How does an antibody grip a surface crowded with negative charge? The target here is an acyl carrier protein from Bacillaceae, whose helices carry many glutamates interspersed with hydrophobic side chains and asparagines. A binder must pull water away from these groups and offer them something in return.

The target's sequence is: MEINNECFIKILKQFVKQDIEDNWETNLGDLGIDSMASIEVLLEIEENYNISFPDELLTADTFSSAKSLWESLELLLVNEGSENEGIV

The starting antibody Fv is: VH: EVHLVESGGALVKPGGSLKLSCAASGFTIGLNQMSWVRQTPDKRLEWVATISPGVDLTYYPDSVKGQFTISRDNAKNTLYLQMSSLKSEDTAMYYCSIKENSEMKYWGQGTSVTVSS VL: DVLMTQTPLSLPVSLGDQASISCKSSQSLLRTLGYYILEWYLQKPGQSPKLLVYKGSRLASGVPDRFSGSGSGTDFTLKISRVEAEDLGTYYCFQKFNKRRAFGGGTKLEIK

This is the structural model for those sequences.
Amino acid sequence: MEINNECFIKILKQFVKQDIEDNWETNLGDLGIDSMASIEVLLEIEENYNISFPDELLTADTFSSAKSLWESLELLLVNEGSENEGIV
Amino acid sequence: EVHLVESGGALVKPGGSLKLSCAASGFTIGLNQMSWVRQTPDKRLEWVATISPGVDLTYYPDSVKGQFTISRDNAKNTLYLQMSSLKSEDTAMYYCSIKENSEMKYWGQGTSVTVSS
Amino acid sequence: DVLMTQTPLSLPVSLGDQASISCKSSQSLLRTLGYYILEWYLQKPGQSPKLLVYKGSRLASGVPDRFSGSGSGTDFTLKISRVEAEDLGTYYCFQKFNKRRAFGGGTKLEIK
Repeated sequence: MEINNECFIKILKQFVKQDIEDNWETNLGDLGIDSMASIEVLLEIEENYNISFPDELLTADTFSSAKSLWESLELLLVNEGSENEGIV
Repeated sequence: EVHLVESGGALVKPGGSLKLSCAASGFTIGLNQMSWVRQTPDKRLEWVATISPGVDLTYYPDSVKGQFTISRDNAKNTLYLQMSSLKSEDTAMYYCSIKENSEMKYWGQGTSVTVSS
Repeated sequence: DVLMTQTPLSLPVSLGDQASISCKSSQSLLRTLGYYILEWYLQKPGQSPKLLVYKGSRLASGVPDRFSGSGSGTDFTLKISRVEAEDLGTYYCFQKFNKRRAFGGGTKLEIK
């Protein structure tokens, strides 16, 4: 299942001045996202996407780049889709 | 400027069906979380449906699960609520809402649904 | 499901009074990262609800600082330091938990 990432990019643009698409694999710390900003990014993602990151995904690797963070979010959204099936 | 206009509210008999619409302007609905919330005659607010941005994940309370379906048409920038098997308890003012971000949320003015014999 | 109990149901005040509205949840609303999944809304007569407070204590854009939200665990409070005429209406707390959402029963802030 392909999931549109435009909302995710919109969220990151609130915290990063550089172009997100041009910096997809750039370390988020190098783009100015410190530990406090990482928490705020997570909160915005969880609020906007109506999901919760499990503790095992709250790692430095997950938050290392926009790519890593998106791939973790995408996985959560795919798993959520499997659990949401059956509503008619 | 975000503007939401609900429509499609009507008087319907118990067991009937109704489809509500929420036309959005000033925002692209596919990039935002959107919800339906109803206000019953006693002024209580009840959440009834949410749809996620970028993917059609949907959420409902047990009270309307299997009865209501939230959907959107991105080309028309319009949110829908399909209601079936309506009961008198479903009588309410129905609002759509959009979440721009955690600190800014918008609601429409509502559309009235009355379920009565 | 999480049950939200809001008190009082009606709160008569004089302009300039302090006001305090309580919201209690049947389960803790604290997330692992220390934020609360609680919001406060104001609905003025003839209008749709508007967001005042999010994440338990943060003011929404354009909300004056005479409003404050506080709380811990299951107990939350909205305070208005000096009530103005534009503050009159019905206040609702709102939470989302485990992909579910619930409003409190409402508190009508009205003139004595």

Numbering runs sequentially along each chain. Binder residues are marked VH or VL, and unmarked residues belong to the target. Every structure and effect on binding is a computed estimate, and none has been measured. Each variant is compared with the template, the best design so far.

## VL 58

VL Arg58, in CDR-L2, forms a salt bridge with Glu40. Would mutating arginine 58 to tyrosine hurt binding?

Yes, it is predicted to hurt. The tyrosine finds no lasting partner, and the pose shifts, rearranging contacts as far away as the VH loops. That shift may matter more than the missing salt bridge.

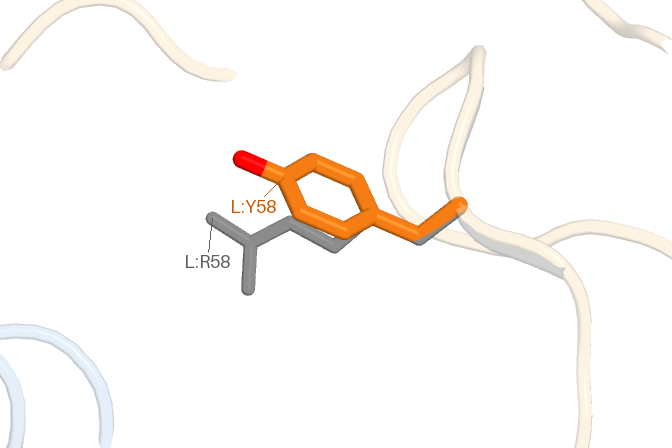
VL arginine 58 to tyrosine, with the old binder overlaid on the new pose, shows the old side chain in gray and the new in orange, while target residues, blue elsewhere, are too distant to draw. These views use one predicted model apiece and draw its polar contacts as dashes; some don't hold up in repeat predictions, and the text doesn't count them.

## VH 53 and VL 35

VH Pro53 rests against Cys7, Asn48 and Tyr49, while VL Tyr35 touches Leu43 and hydrogen-bonds to Glu46. Is a variant with proline 53 to aspartate and tyrosine 35 to glutamate going to bind worse?

Yes, far worse, by prediction, with no reliable placement on the target. Adding carboxylates against an acidic protein plausibly brings repulsion and a desolvation cost, though either mutation could be responsible.

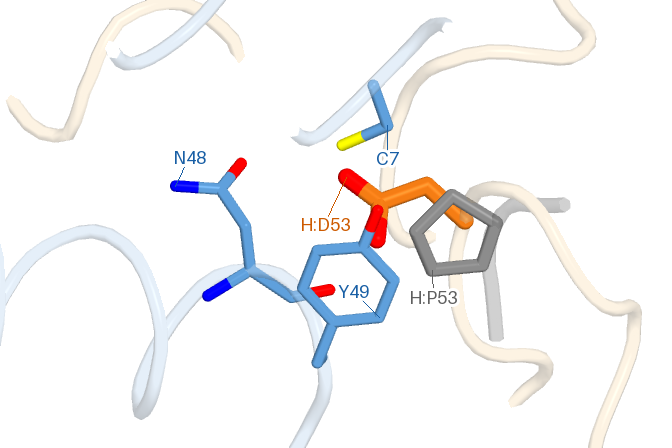
VH proline 53 to aspartate, with Cys7, Asn48 and Tyr49.

## VH 33

VH Gln33, in CDR-H1, hydrogen-bonds to the backbone of Glu47 and Asn48. How does glutamine 33 to tyrosine affect the thermodynamic favourability of binding?

Its computed favourability drops sharply, and no trustworthy pose emerges. A rigid ring probably cannot fit where the flexible amide reaches the target's backbone.

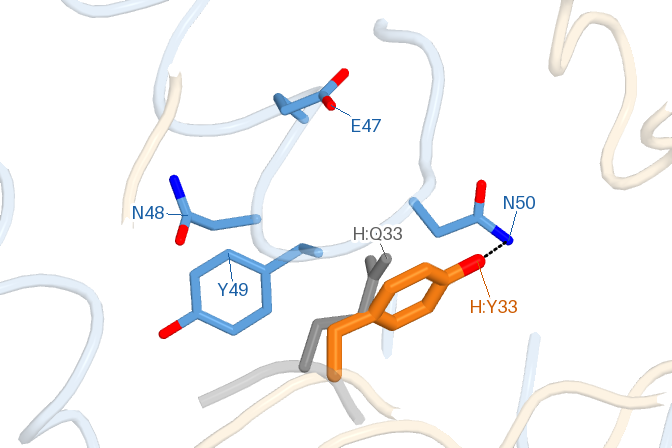
VH glutamine 33 to tyrosine, with Glu47, Asn48, Tyr49 and Asn50.

## VL 32

VL Thr32, in CDR-L1, only grazes Asp55. What does threonine 32 to arginine do to binding?

It strengthens predicted binding, and this variant becomes the template. The arginine forms salt bridges with Glu46 and Asp55, hydrogen-bonds to the Phe53 backbone and lies against Leu42 and Leu58. Its long stem and charged tip seem well matched to this mixed patch, even though VL Tyr35 loses its bond to Glu46.

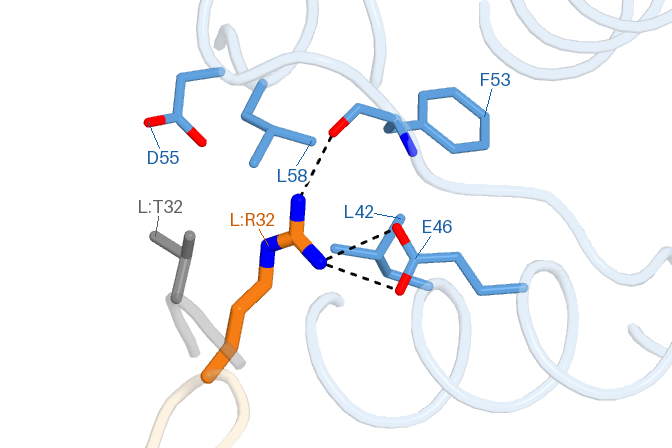
VL threonine 32 to arginine, with Leu42, Glu46, Phe53, Asp55 and Leu58.

## VH 31

VH Leu31 leans on Glu6, and its backbone hydrogen-bonds to Lys10. How is binding affected by leucine 31 to threonine?

Hardly at all, in the prediction, so the template stays. Threonine keeps the Glu6 contact without the Lys10 bond, suggesting that a smaller side chain suffices.

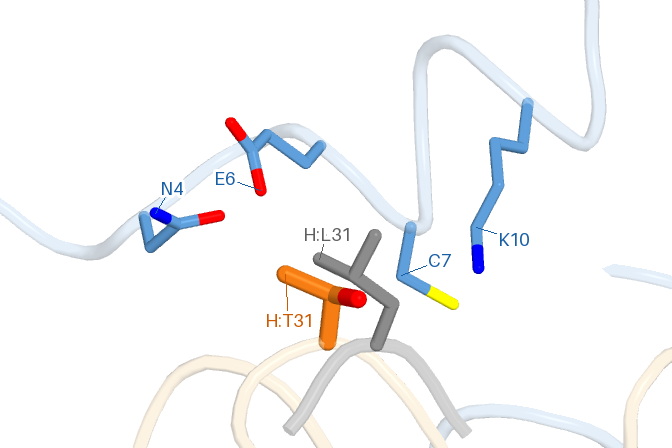
VH leucine 31 to threonine, with Asn4, Glu6, Cys7 and Lys10.

## VL 35

VL Tyr35 now just sits against Leu43. Would tyrosine 35 to arginine hurt binding?

No real effect is expected, and the tyrosine stays. Arginine covers Leu43 too, but makes no salt bridge. Positive charge apparently adds little unless it reaches a partner.

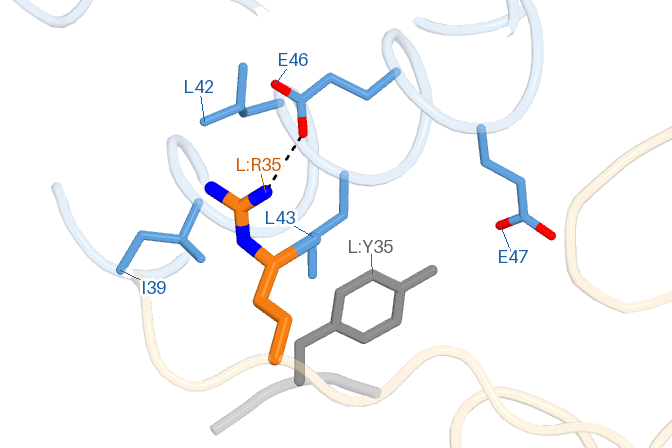
VL tyrosine 35 to arginine, with Leu43, Glu46 and Glu47.

## VH 52

VH Ser52, in CDR-H2, hydrogen-bonds to the Tyr49 backbone. Is the serine 52 to asparagine variant going to bind worse?

No, it is predicted to bind better, and it becomes the template. Asparagine keeps that bond, nestles against Tyr49 and adds a hydrogen bond to Asn50. Nearby, VH Gly54 gains a backbone-to-backbone bond with Asn4. The amide, both donor and acceptor, probably suits this polar turn.

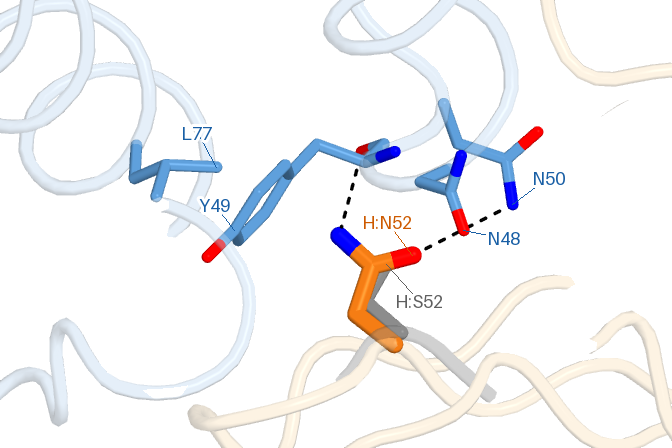
VH serine 52 to asparagine, with Asn48, Tyr49, Asn50 and Leu77.

## VH 31 again

VH Leu31 still touches Glu6 and bonds to Lys10 through its backbone. How does leucine 31 to valine affect the favourability of binding?

It is essentially unaffected in the model, and the template stands. Like threonine, valine keeps Glu6 and drops the Lys10 bond, which therefore seems dispensable.

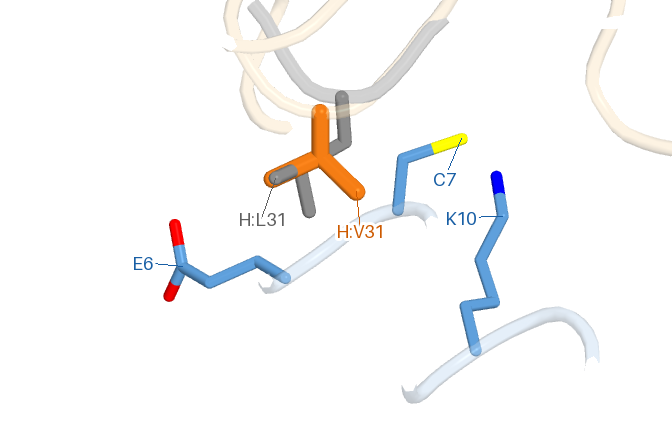
VH leucine 31 to valine, with Glu6, Cys7 and Lys10.

## VH 33 and VL 31

VH Gln33 bonds to the Glu47 and Asn48 backbone, and VL Arg31 pairs with Glu46. What do glutamine 33 to serine and arginine 31 to lysine do together?

They weaken predicted binding. Lysine preserves the salt bridge and bonds to the target's Ser52, while the new serine trades the backbone bonds for one to Asn50. That trade is the likelier cost, although neither mutation is tested alone.

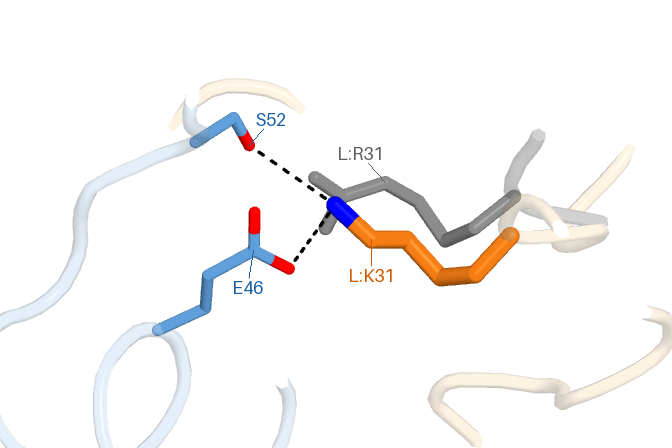
VL arginine 31 to lysine, with the target's Glu46 and Ser52.

## VH 54 and VH 102

VH Gly54 has its backbone bond with Asn4, and VH Ser102, in CDR-H3, hydrogen-bonds to Glu44. How is binding affected by glycine 54 to phenylalanine with serine 102 to leucine?

Very negatively, the model predicts. Phenylalanine meets Asn4 and Glu6, and leucine meets Glu44 and Glu47, but both original hydrogen bonds vanish. Covering carboxylates with hydrocarbon is probably costly, and the loop may need glycine's flexibility; the effects cannot be separated.

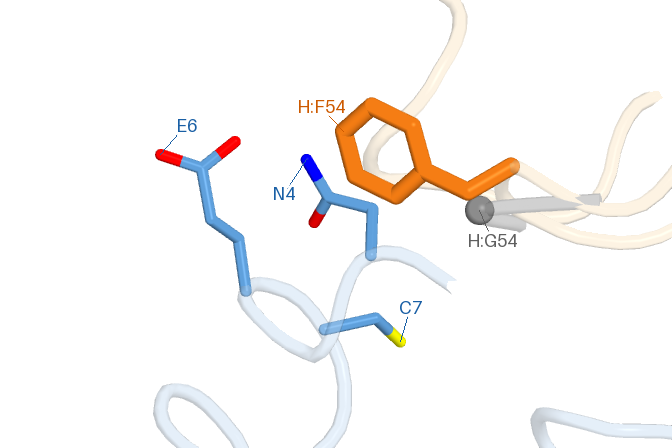
VH glycine 54 to phenylalanine, with Asn4, Glu6 and Cys7.

## VH 58

VH Thr58 makes only slight contact with Asn84. Would threonine 58 to proline hurt binding?

Yes, weaker binding is predicted. Proline holds no contact, and VH Asn52 loses its bonds to Tyr49 and Asn50. With a constrained backbone and no amide hydrogen, proline may distort CDR-H2.

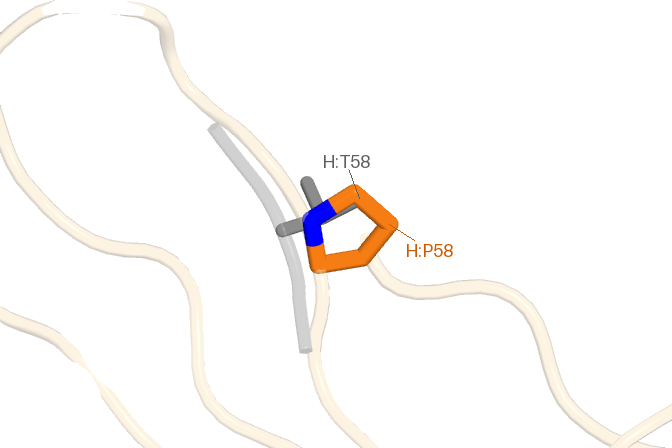
VH threonine 58 to proline, with no target residue near enough to draw.

## VH 30 and VH 31

VH Gly30 has no regular partner, while VH Leu31 contacts Glu6 and Lys10. Is a variant with glycine 30 to tyrosine and leucine 31 to valine going to bind worse?

No, better binding is predicted, and both mutations enter the template. Tyrosine lies against Asn4 and valine against Glu6, while VL Leu33 gains contact with Met36. Since valine alone is neutral on the same template, the gain probably comes from the ring covering more of the target.

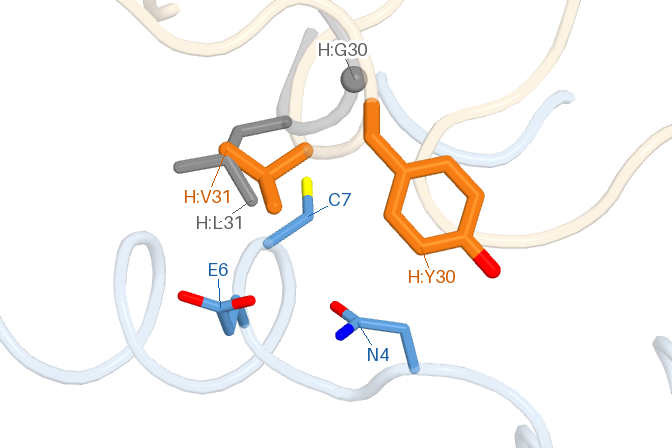
VH glycine 30 to tyrosine and leucine 31 to valine, with Asn4, Glu6 and Cys7.

## VH 100

VH Glu100, in CDR-H3, bonds to Lys10 through its backbone. How does glutamate 100 to aspartate affect the favourability of binding?

The computed favourability barely moves, so glutamate stays. Aspartate forms a salt bridge with Lys10 instead, perhaps merely exchanging one polar interaction for another of similar worth.

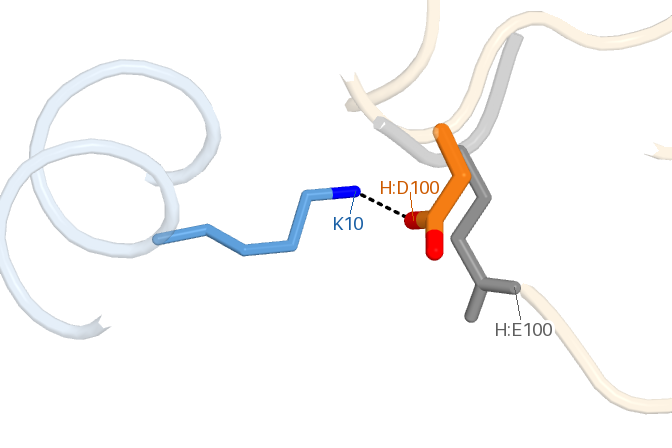
VH glutamate 100 to aspartate, with Lys10.

## VH 53 and VL 31

VH Pro53 sits against Cys7 and Tyr49, and VL Arg31 pairs with Glu46. What does proline 53 to methionine, combined with arginine 31 to lysine, do to binding?

It greatly weakens predicted binding. Methionine additionally reaches Ile11 and Asn48, and lysine keeps its salt bridge, but VH Asn52 loses its bond to Asn50 and VH Gly54 its bond to Asn4. Proline may be holding this loop in shape, though the lysine could share the blame.

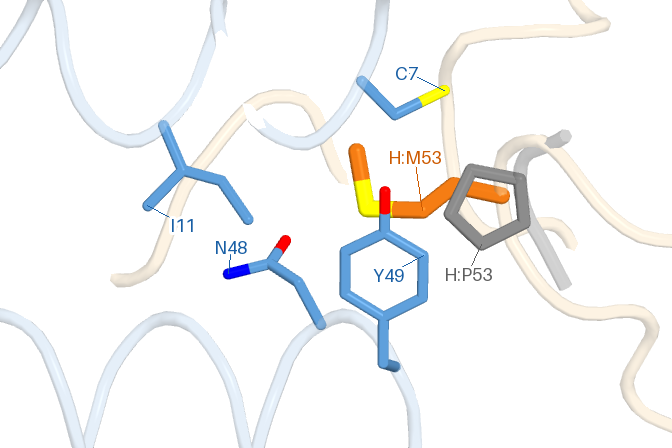
VH proline 53 to methionine, with Cys7, Ile11, Asn48 and Tyr49.

## VH 31 and VH 52

VH Val31 touches Glu6, and VH Asn52 bonds to the Tyr49 backbone and Asn50. How is binding affected by valine 31 to tyrosine with asparagine 52 to glutamine?

Negatively, according to the model. Tyrosine spans Asn4 and Glu6, while glutamine holds Tyr49 but misses Asn50. The longer amide may overshoot, or the ring may crowd its neighbours.

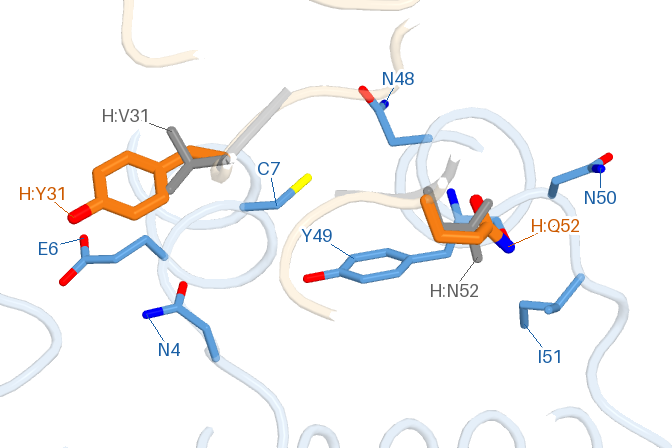
VH valine 31 to tyrosine and asparagine 52 to glutamine, with Asn4, Glu6, Tyr49 and Asn50.

## VH 30

VH Tyr30 lies against Asn4. Would tyrosine 30 to threonine hurt binding?

Yes, it is expected to. Threonine leaves Asn4 and only brushes Glu6. This single mutation supports the idea that the ring's reach matters here.

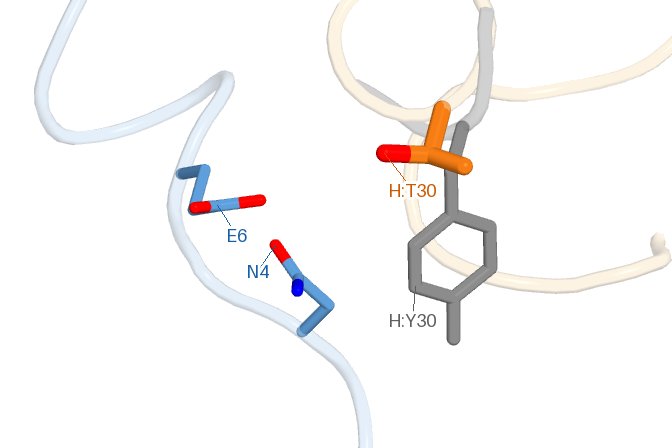
VH tyrosine 30 to threonine, with Asn4 and Glu6.

## VL 58 again

VL Arg58 still pairs with Glu40. Is the arginine 58 to methionine variant going to bind worse?

No, about equally, by prediction, and arginine stays. Methionine makes no lasting contact, and VL Lys55 also loses Glu40, so these salt bridges seem optional. The earlier tyrosine penalty may reflect the ring's shape or the different template; the contacts do not settle it.

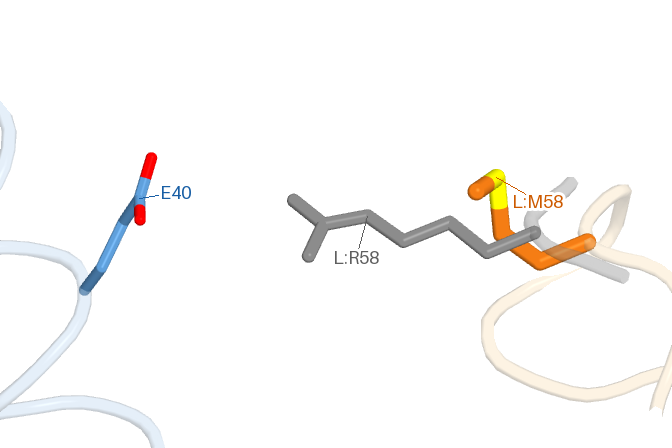
VL arginine 58 to methionine, with Glu40.

## VH 52 and VL 33

VH Asn52 engages Tyr49 and Asn50, while VL Leu33 rests on Met36 and Ile39. How do asparagine 52 to phenylalanine and leucine 33 to isoleucine affect the favourability of binding?

Predicted favourability falls steeply. Phenylalanine touches Asn50 but cannot make the amide's hydrogen bonds, and isoleucine loses hold of the hydrophobic patch. Either loss, or both, could explain the drop.

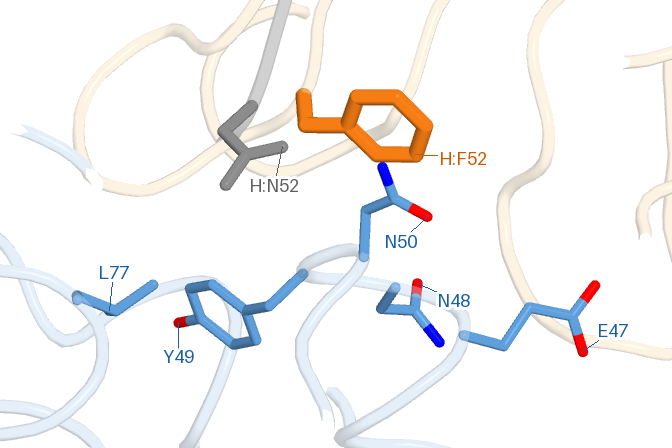
VH asparagine 52 to phenylalanine, with Glu47, Asn48, Tyr49, Asn50 and Leu77.

## What this target wants

The best design carries VL threonine 32 to arginine, together with VH serine 52 to asparagine, glycine 30 to tyrosine and leucine 31 to valine. It is predicted to bind far better than the start, with a confidently modelled interface.

Its sequence is: VH: EVHLVESGGALVKPGGSLKLSCAASGFTIYVNQMSWVRQTPDKRLEWVATINPGVDLTYYPDSVKGQFTISRDNAKNTLYLQMSSLKSEDTAMYYCSIKENSEMKYWGQGTSVTVSS VL: DVLMTQTPLSLPVSLGDQASISCKSSQSLLRRLGYYILEWYLQKPGQSPKLLVYKGSRLASGVPDRFSGSGSGTDFTLKISRVEAEDLGTYYCFQKFNKRRAFGGGTKLEIK

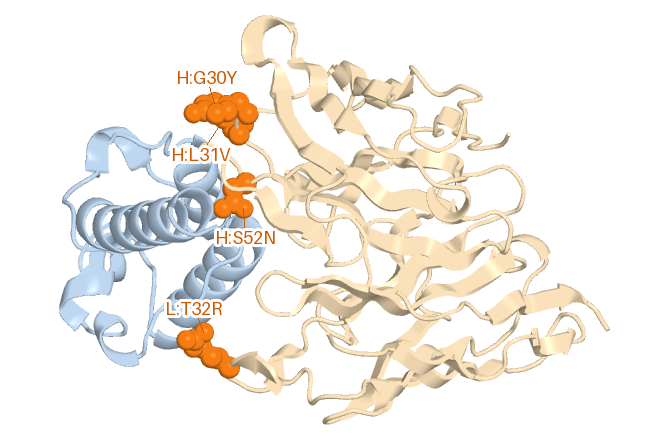
The final complex, with the target pale blue, the binder pale orange and the mutated side chains as orange spheres.

The predictions favour positive charge that reaches a partner, above all arginine at VL 32, beside Glu46 and the nearby leucines. VL Arg31 also pairs with Glu46, and VH Lys99 and VL Lys96 with Glu47, although their individual contributions are untested.

Along Glu47 to Asn50, they favour well-fitted amides: glutamine at VH 33 and asparagine at VH 52. Near the target's N-terminus, they favour tyrosine at VH 30, while VH 31 accepts leucine, valine or threonine. VL 35 tolerates arginine, and VL 58 methionine.

The predictions argue against tyrosine at VH 33 or VL 58 and proline at VH 58. On the less certain evidence of paired mutations, they also favour keeping VH Pro53, VH Gly54, VH Ser102 and VL Leu33, and avoiding new acids facing the acidic surface or hydrophobic bulk in place of a hydrogen bond.